The target was a bacterial tRNA (guanine-N(7)-)-methyltransferase, an enzyme that methylates a guanine in transfer RNA. Its binding site was built mostly from loops and helices, with aromatic side chains set among charged ones.

Target sequence: MNDQSHDSHDDDALAAGQRSESEASQPLHHRRIRSFVTRAGRVSPGQQRAIDELGPRFIVPYAPHVADWDALFGRQAPRILEIGFGMGATTAEIAAARPDDDFIGVEVHEPGVGALLKLIGEQQLGNIRILQHDAVEVLEQMIAPASLDGVHVYFPDPWHKARHHKRRLIQPKFVSLLRSRVKPGGYLHLATDWQNYAEQMLDVLSAEPMLENTADGYAPRPAYRPVTKFERRGLRLGHGVWDLLFRRK

The starting design, a helical minibinder of 91 residues: IDEELEEFLRELREELDKQVSDPEAYFVYREFQRYIERMRRRGRLAGLSEDDFEEKLRELGRENGVDVDRMLEALRRVFELEEFRDLFRRR

Predicted starting complex, target first:
């Protein structure tokens, strides 16, 4: 019932940028309880410092045109897009282990952007760039067709995006968009700890004509995807983890 | 009614997400999502009260050593919205 798949502009607009406006609101005495959002904000002091100090170098402003990723990274290298990198621990670890690859991270969650920037600074990583923006708009407007060597989508929120119950990220329309941006021979690597989402991912990816599953069903975890502390905690609670690895034909 | 429930969950996701600023808070948020989905799948979500949501969030905070006060405040703000007034049990 709840999965009438439809990836609309309304979902995209809601995922992008609206959170920052509500945090800036101030001030009414009857509504003081509501205004404490403006005091603390969701971003920690360390995350805010990383945004202020490293943001100009590592955050790419959204623009409605294809970006010159080679110029932004200062080299030509295999290009991997990660969608929804969360707090960035996996992104940083993969980028450190794969210094010859360039990683574009897309996330709407400002604390996640701040957290990844902290890791970039602490580990002196040069091969990551961040977009704080809606992933669909980034893919449509900033990523050229057949230009990505890989896509990573790890632990996407199993709740549907904003507004409508039918909007898990991994839907046929979104997967077709991802496929269009990946080079022939490039890969899509998904991971989830949510079994019914894993089933949906497998079905949707398998139905895309220009993708080929590299495994019979779910893939073994590739060595480059680390098992994080929070994944291990979930495993101890009995949560499964499912990897999917498909190749663009 | 299903549309209102989905809109409630959208608002809840947005408000809770704003309060998550570190990895421990993310884990609690993720476990709370699992609770909500389990109740939804069992057809029991609309039978919960605000107090039930709050107690679960406190329980998760205690189990994981996470201060959930900001998440609780966000939850209360969503429950105060007029469009959701009759969606759940009152107490």

The target's loops supplied His109, Asp157, Trp159, Asp193, Trp194 and His239, while a helical stretch presented Lys229, Phe230, Arg233 and Leu237. The binder faced them mainly with its first two helices. All structures and outcomes described here were computed from models of the interface, and none was measured. Each design mutated the binder and was compared with the running best, initially the starting design.

## Design 1: Arg13Phe

Arg13Phe ranked higher than the start and became the running best. In helix 1, the arginine had lain against target Trp159 and formed a salt bridge with target Asp157. Phenylalanine kept only the tryptophan contact, and the binder shifted, bringing its Arg10 against target His160 and Lys161. An aromatic partner for the broad indole ring may have been worth more than the salt bridge.

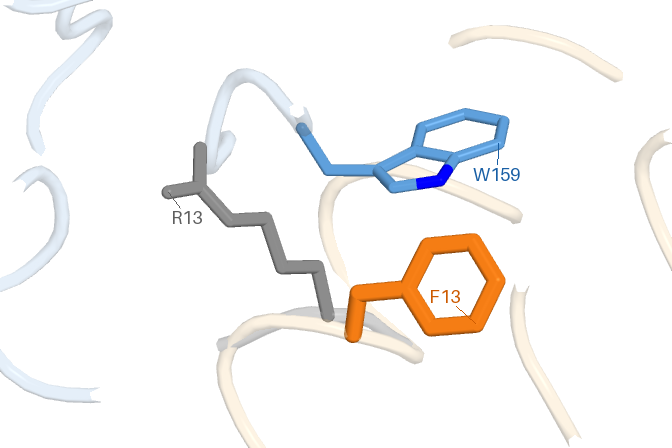
Arg13Phe beside target Trp159, with the old binder laid onto the new pose, the old side chain gray, the new one orange and the target blue. These views use one predicted model apiece and draw its polar contacts as dashes; the discussion ignores those that don't recur across predictions.

## Design 2: Asp17Tyr

Asp17Tyr was predicted to improve binding greatly and was carried forward. One turn further along helix 1, the aspartate had paired with target Lys161 but also sat near the negative charge of target Asp157. Tyrosine rested against target His109 instead, and in the adjusted pose binder Arg10 hydrogen-bonded to the backbone of target Lys166. Relief of repulsion and the new ring contact probably both contributed.

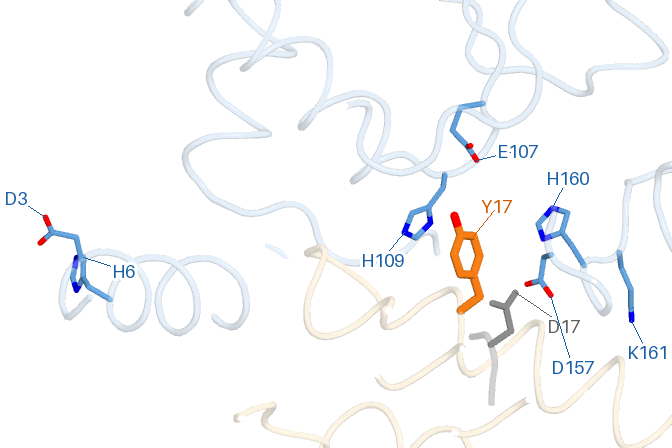
Asp17Tyr with target residues including His109, Asp157 and Lys161.

## Design 3: Phe13Ile

Phe13Ile ranked lower, so phenylalanine stayed. Isoleucine still touched target Trp159, but the binder moved and its Arg10 lost the hydrogen bond to target Lys166. Hydrophobicity alone seemed insufficient here, perhaps because a branched aliphatic group fitted the indole less well than a flat ring.

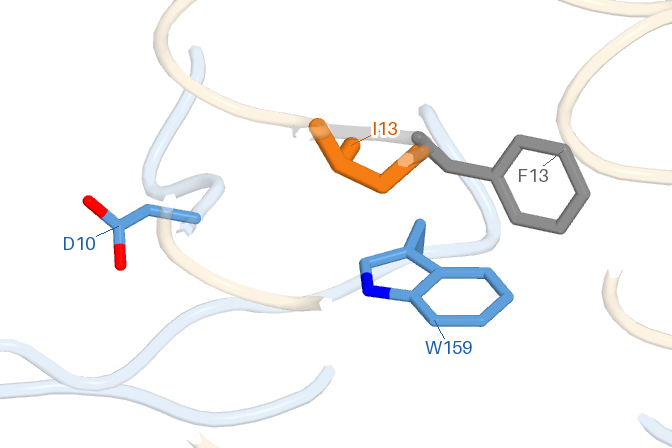
Phe13Ile with target Trp159 and Asp10.

## Design 4: Glu31Phe

Glu31Phe was expected to hurt substantially and was dropped. The glutamate, in helix 2, had contacted target His239 and hydrogen-bonded to it, a bond that a phenyl ring cannot supply. The variant could not be placed reliably on the target, so the loss of that bond remained only a plausible explanation.

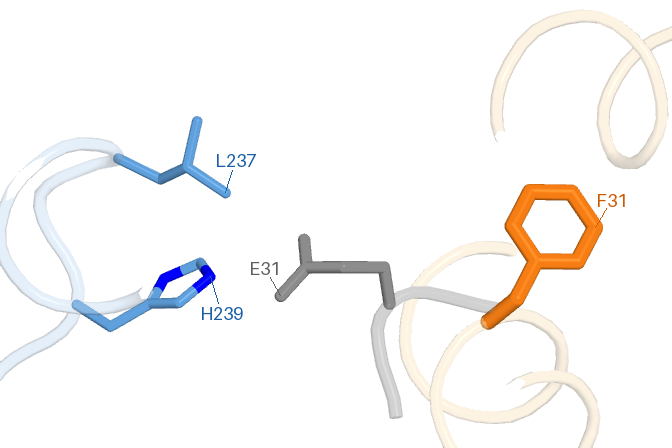
Glu31Phe laid onto the earlier pose, with target Leu237 and His239.

## Design 5: Pro23Tyr

With Pro23Tyr, the design ranked far lower and was set aside. Proline, at the start of helix 2, had touched target Met87. Tyrosine kept that contact, reached target Lys229 and Phe230, and hydrogen-bonded to target Thr228. These added contacts did not explain the result. Proline often suits the first turn of a helix, and its replacement, or the accompanying shift in pose, may have cost more than they returned.

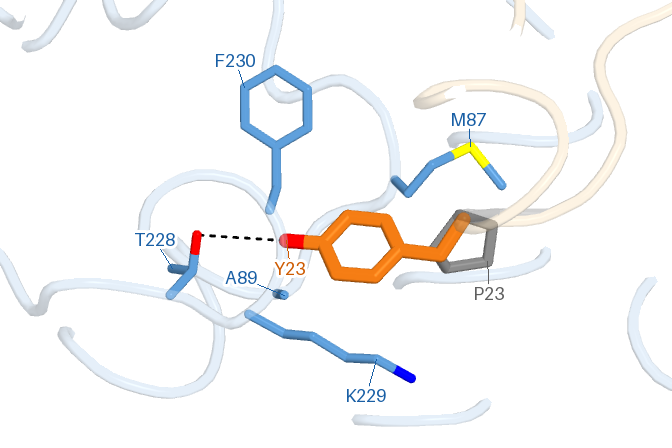
Pro23Tyr with target Met87, Thr228, Lys229 and Phe230, the old binder laid onto the new pose.

## Design 6: Phe13Val

Phe13Val was expected to give a weaker binder and was not kept. Like isoleucine, valine stayed against target Trp159 while binder Arg10 lost its hydrogen bond to target Lys166. Both side chains are smaller than phenylalanine and branch at the beta carbon, which suggested a shared problem of reach or shape.

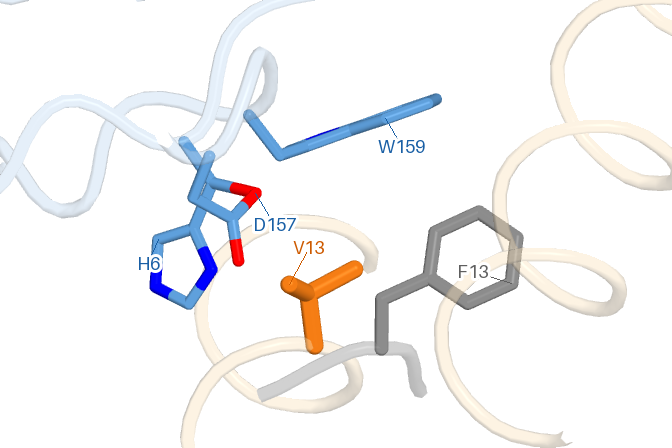
Phe13Val with target His6, Asp157 and Trp159.

## Design 7: Phe13Trp/Arg40Asp

Phe13Trp/Arg40Asp was predicted to impair binding severely, and neither mutation was retained. The new tryptophan still met target Trp159. Position 40, in helix 2, left that same residue to form a salt bridge with target Lys161, and binder Glu6 and Leu9 also lost contact with target Trp159. Either the bulkier ring or the reversed charge could have displaced the binder; their effects could not be separated.

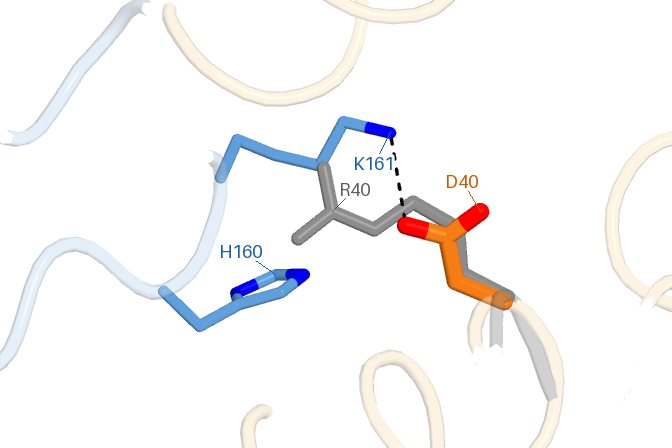
Arg40Asp with target His160 and Lys161, the old binder laid onto the new pose.

## Design 8: Phe27Ala

Phe27Ala ranked much lower, leaving the running best unchanged. From helix 2, the phenyl ring had covered target Phe230, Arg233 and Leu237, whereas alanine only grazed the arginine. The salt bridge from binder Glu24 to target Arg233 also disappeared. A large side chain here apparently seated the binder against the target helix and supported neighbouring contacts.

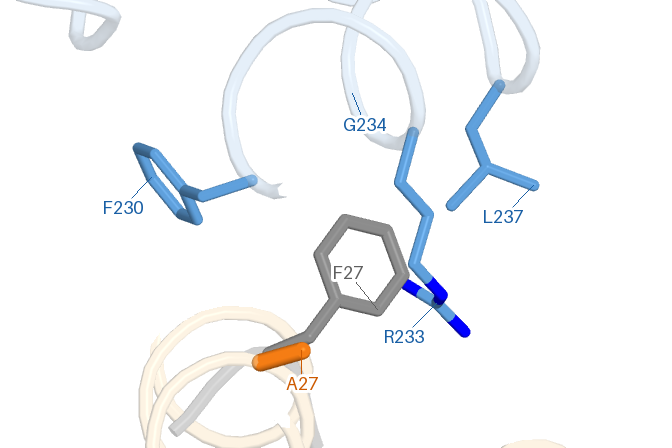
Phe27Ala with target Phe230, Arg233, Gly234 and Leu237.

## Design 9: Arg34Phe/Glu37Arg

Arg34Phe/Glu37Arg was expected to be a far weaker binder and was discarded. In helix 2, Arg34 had touched target Asp193, Trp194 and His239, with a salt bridge to the aspartate and hydrogen bonds to its backbone and to the histidine. Binder Glu37 had leaned on target Trp194. No dependable pose emerged for the variant, and this design alone could not show which mutation was responsible.

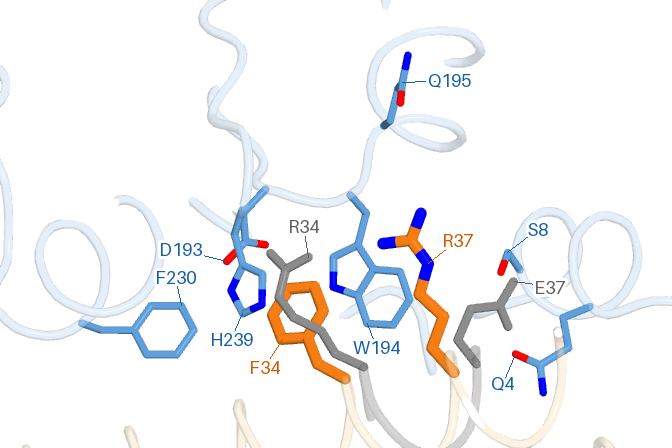
Arg34Phe/Glu37Arg with target residues including Asp193, Trp194 and His239.

## Design 10: Arg34Phe/Arg70Phe

Arg34Phe/Arg70Phe ranked higher, and both mutations joined the running best. Binder Phe34 gave up the arginine's polar bonds but still nestled against target Asp193, Trp194 and His239. In helix 4, Phe70 preserved a contact with target Arg42 while removing a positive charge beside it. Aromatic packing and reduced repulsion were both plausible contributors, though neither was isolated. Since Phe34 was tolerated here, Glu37Arg became the likelier source of trouble in the previous design.

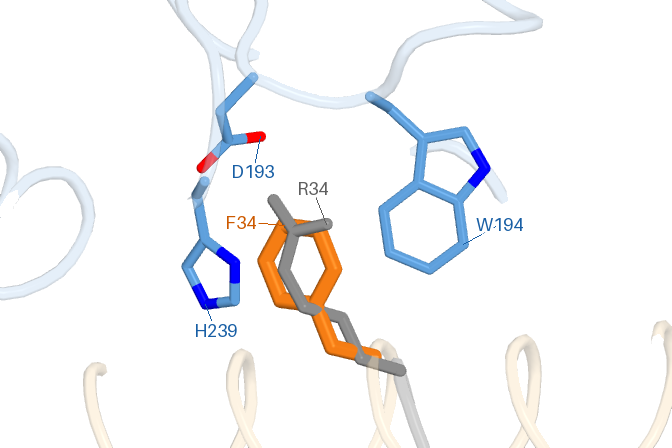
Arg34Phe with target Asp193, Trp194 and His239.

## Design 11: Phe13Arg/Phe27Leu

The pair Phe13Arg/Phe27Leu was expected to hurt badly, so both phenylalanines stayed. Binder Phe13 had lain against target Trp159, and binder Phe27 against target Phe230 and Arg233. Without them, the binder's placement was too uncertain to describe new contacts. The outcome agreed with the earlier preference for phenylalanine at each position, although leucine's own effect was unknown.

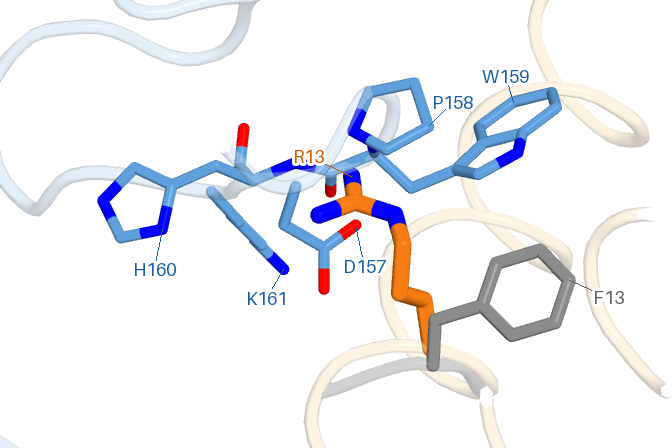
Phe13Arg laid onto the earlier pose, with the target stretch from Asp157 to Lys161.

## Design 12: Glu73Asp

Glu73Asp ranked about level with the running best and was not adopted. Neither side chain at this helix 4 position made a lasting contact with the target. Although the pose shifted, shortening the residue while preserving its charge seemed to matter little.

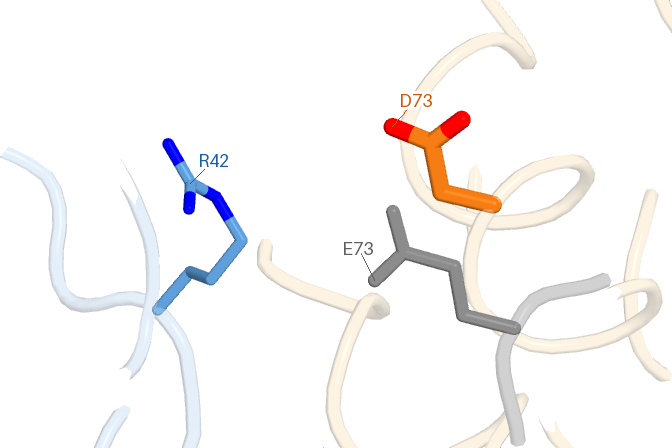
Glu73Asp with target Arg42.

## Design 13: Arg40Lys

Arg40Lys left predicted binding essentially unchanged, and arginine remained. It had only brushed target Trp159, whereas lysine lay more fully against the ring. The extra contact brought no evident benefit, suggesting that either long, positive side chain served about equally well.

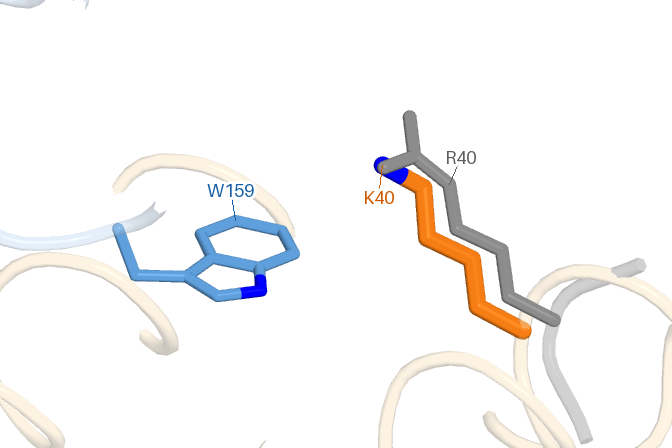
Arg40Lys with target Trp159.

## Design 14: Asp22Tyr

Asp22Tyr ranked far lower and was rejected. The aspartate, in the loop just before helix 2, had made only glancing contact with target Met87, and the variant had no trustworthy pose. So slight a contact did not account for the outcome. Aspartate often caps the beginning of a helix, so its role may have been to shape the binder itself.

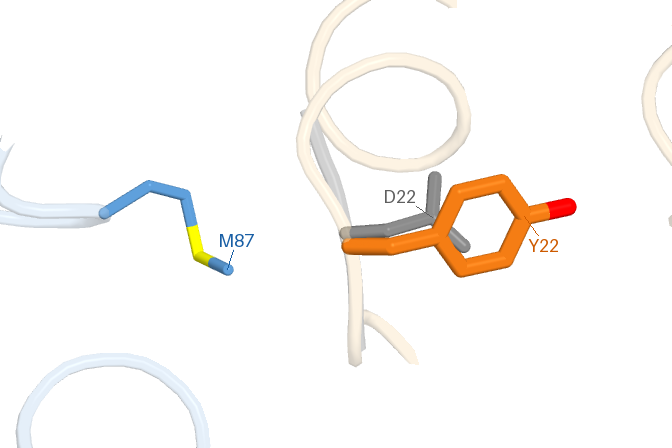
Asp22Tyr laid onto the earlier pose, with target Met87.

## Design 15: Glu11Trp/Asp67Asn

Glu11Trp/Asp67Asn was predicted to impair binding greatly and went no further. Neither original residue had engaged the target consistently, and the new asparagine, in a loop, did not either. The tryptophan in helix 1 reached target His30, Ile33 and Val37, outside the main site, while binder Ser21 lost its packing against target Arg42. The new patch may have drawn the complex into a poorer arrangement, but an effect of the loop mutation could not be excluded.

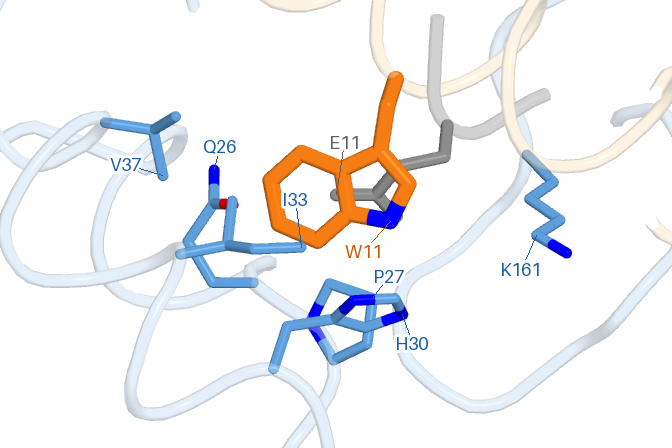
Glu11Trp with target residues including His30, Ile33 and Val37.

## Design 16: Glu14Asp

Glu14Asp was expected neither to help nor to hurt, and the running best stood. The glutamate in helix 1 had just reached target Lys161, and the shorter aspartate made no persistent contact. That marginal interaction apparently contributed little.

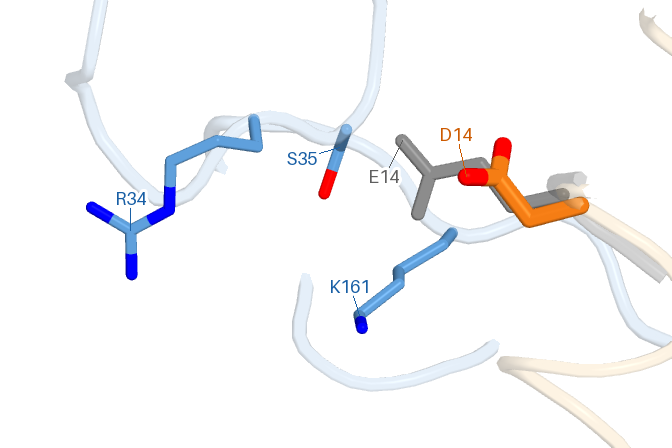
Glu14Asp with target Arg34, Ser35 and Lys161.

## Design 17: Glu31Tyr/Asp69Gln

Glu31Tyr/Asp69Gln ranked much lower and was not carried forward. Tyrosine exchanged the glutamate's hydrogen bond to target His239 for one to the backbone of target Phe230, and lay against target Phe230, Arg233 and Leu237. Binder Glu24 lost its salt bridge to target Arg233. Position 69, in helix 4, had no stable target contact before or after. Together with Glu31Phe, this suggested that an aromatic ring suited position 31 poorly, though the second mutation may have contributed.

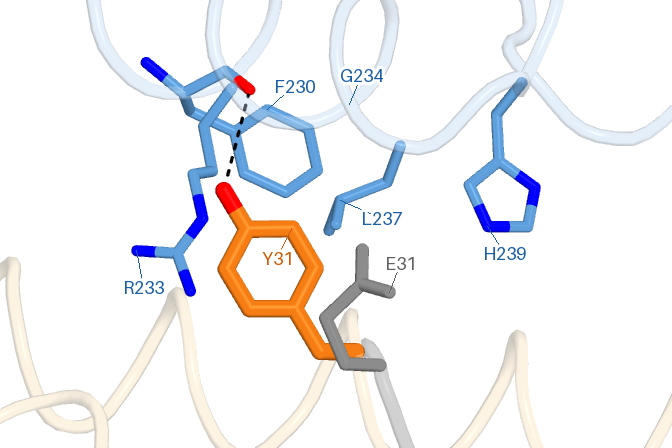
Glu31Tyr with target Phe230, Arg233, Leu237 and His239.

## The final design and the target's preferences

The overall best was design 10, which carried Arg13Phe/Asp17Tyr/Arg34Phe/Arg70Phe. It ranked far higher than the start, and its interface was predicted with confidence.

Final sequence: IDEELEEFLRELFEELYKQVSDPEAYFVYREFQFYIERMRRRGRLAGLSEDDFEEKLRELGRENGVDVDFMLEALRRVFELEEFRDLFRRR

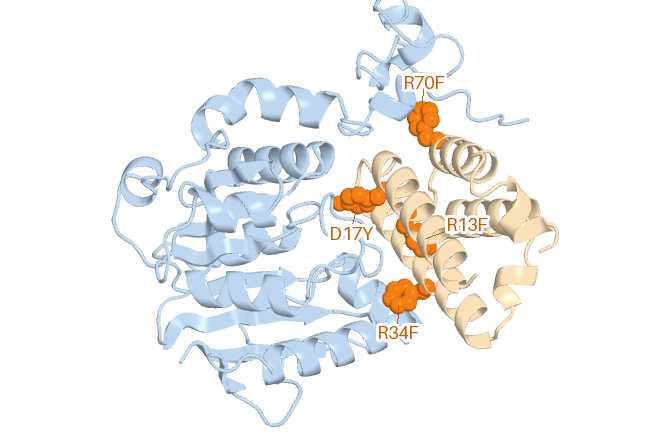
The whole final complex, with the target pale blue, the binder pale orange and the side chains that differ from the start as orange spheres.

The predictions favored aromatic binder residues against the target's own rings: Phe13 on target Trp159, Tyr17 on target His109, and Phe27 on target Phe230 and the nearby Arg233. Binder Phe34 and Phe70 were favored as a pair, facing target Trp194 and Arg42 respectively. At positions 17 and 70, the preferred residue also removed a charge that had faced a like charge.

Around these rings, the predictions favored keeping binder Glu31 for its hydrogen bond to target His239, Asp22 and Pro23 at the entry to helix 2, and probably Glu37 beside target Trp194. Binder Glu24 and Arg30 supplied salt bridges, though neither was varied. The changes to avoid were smaller aliphatic residues at positions 13 and 27, and aromatic rings at 22, 23 and 31, even where a ring made additional contacts.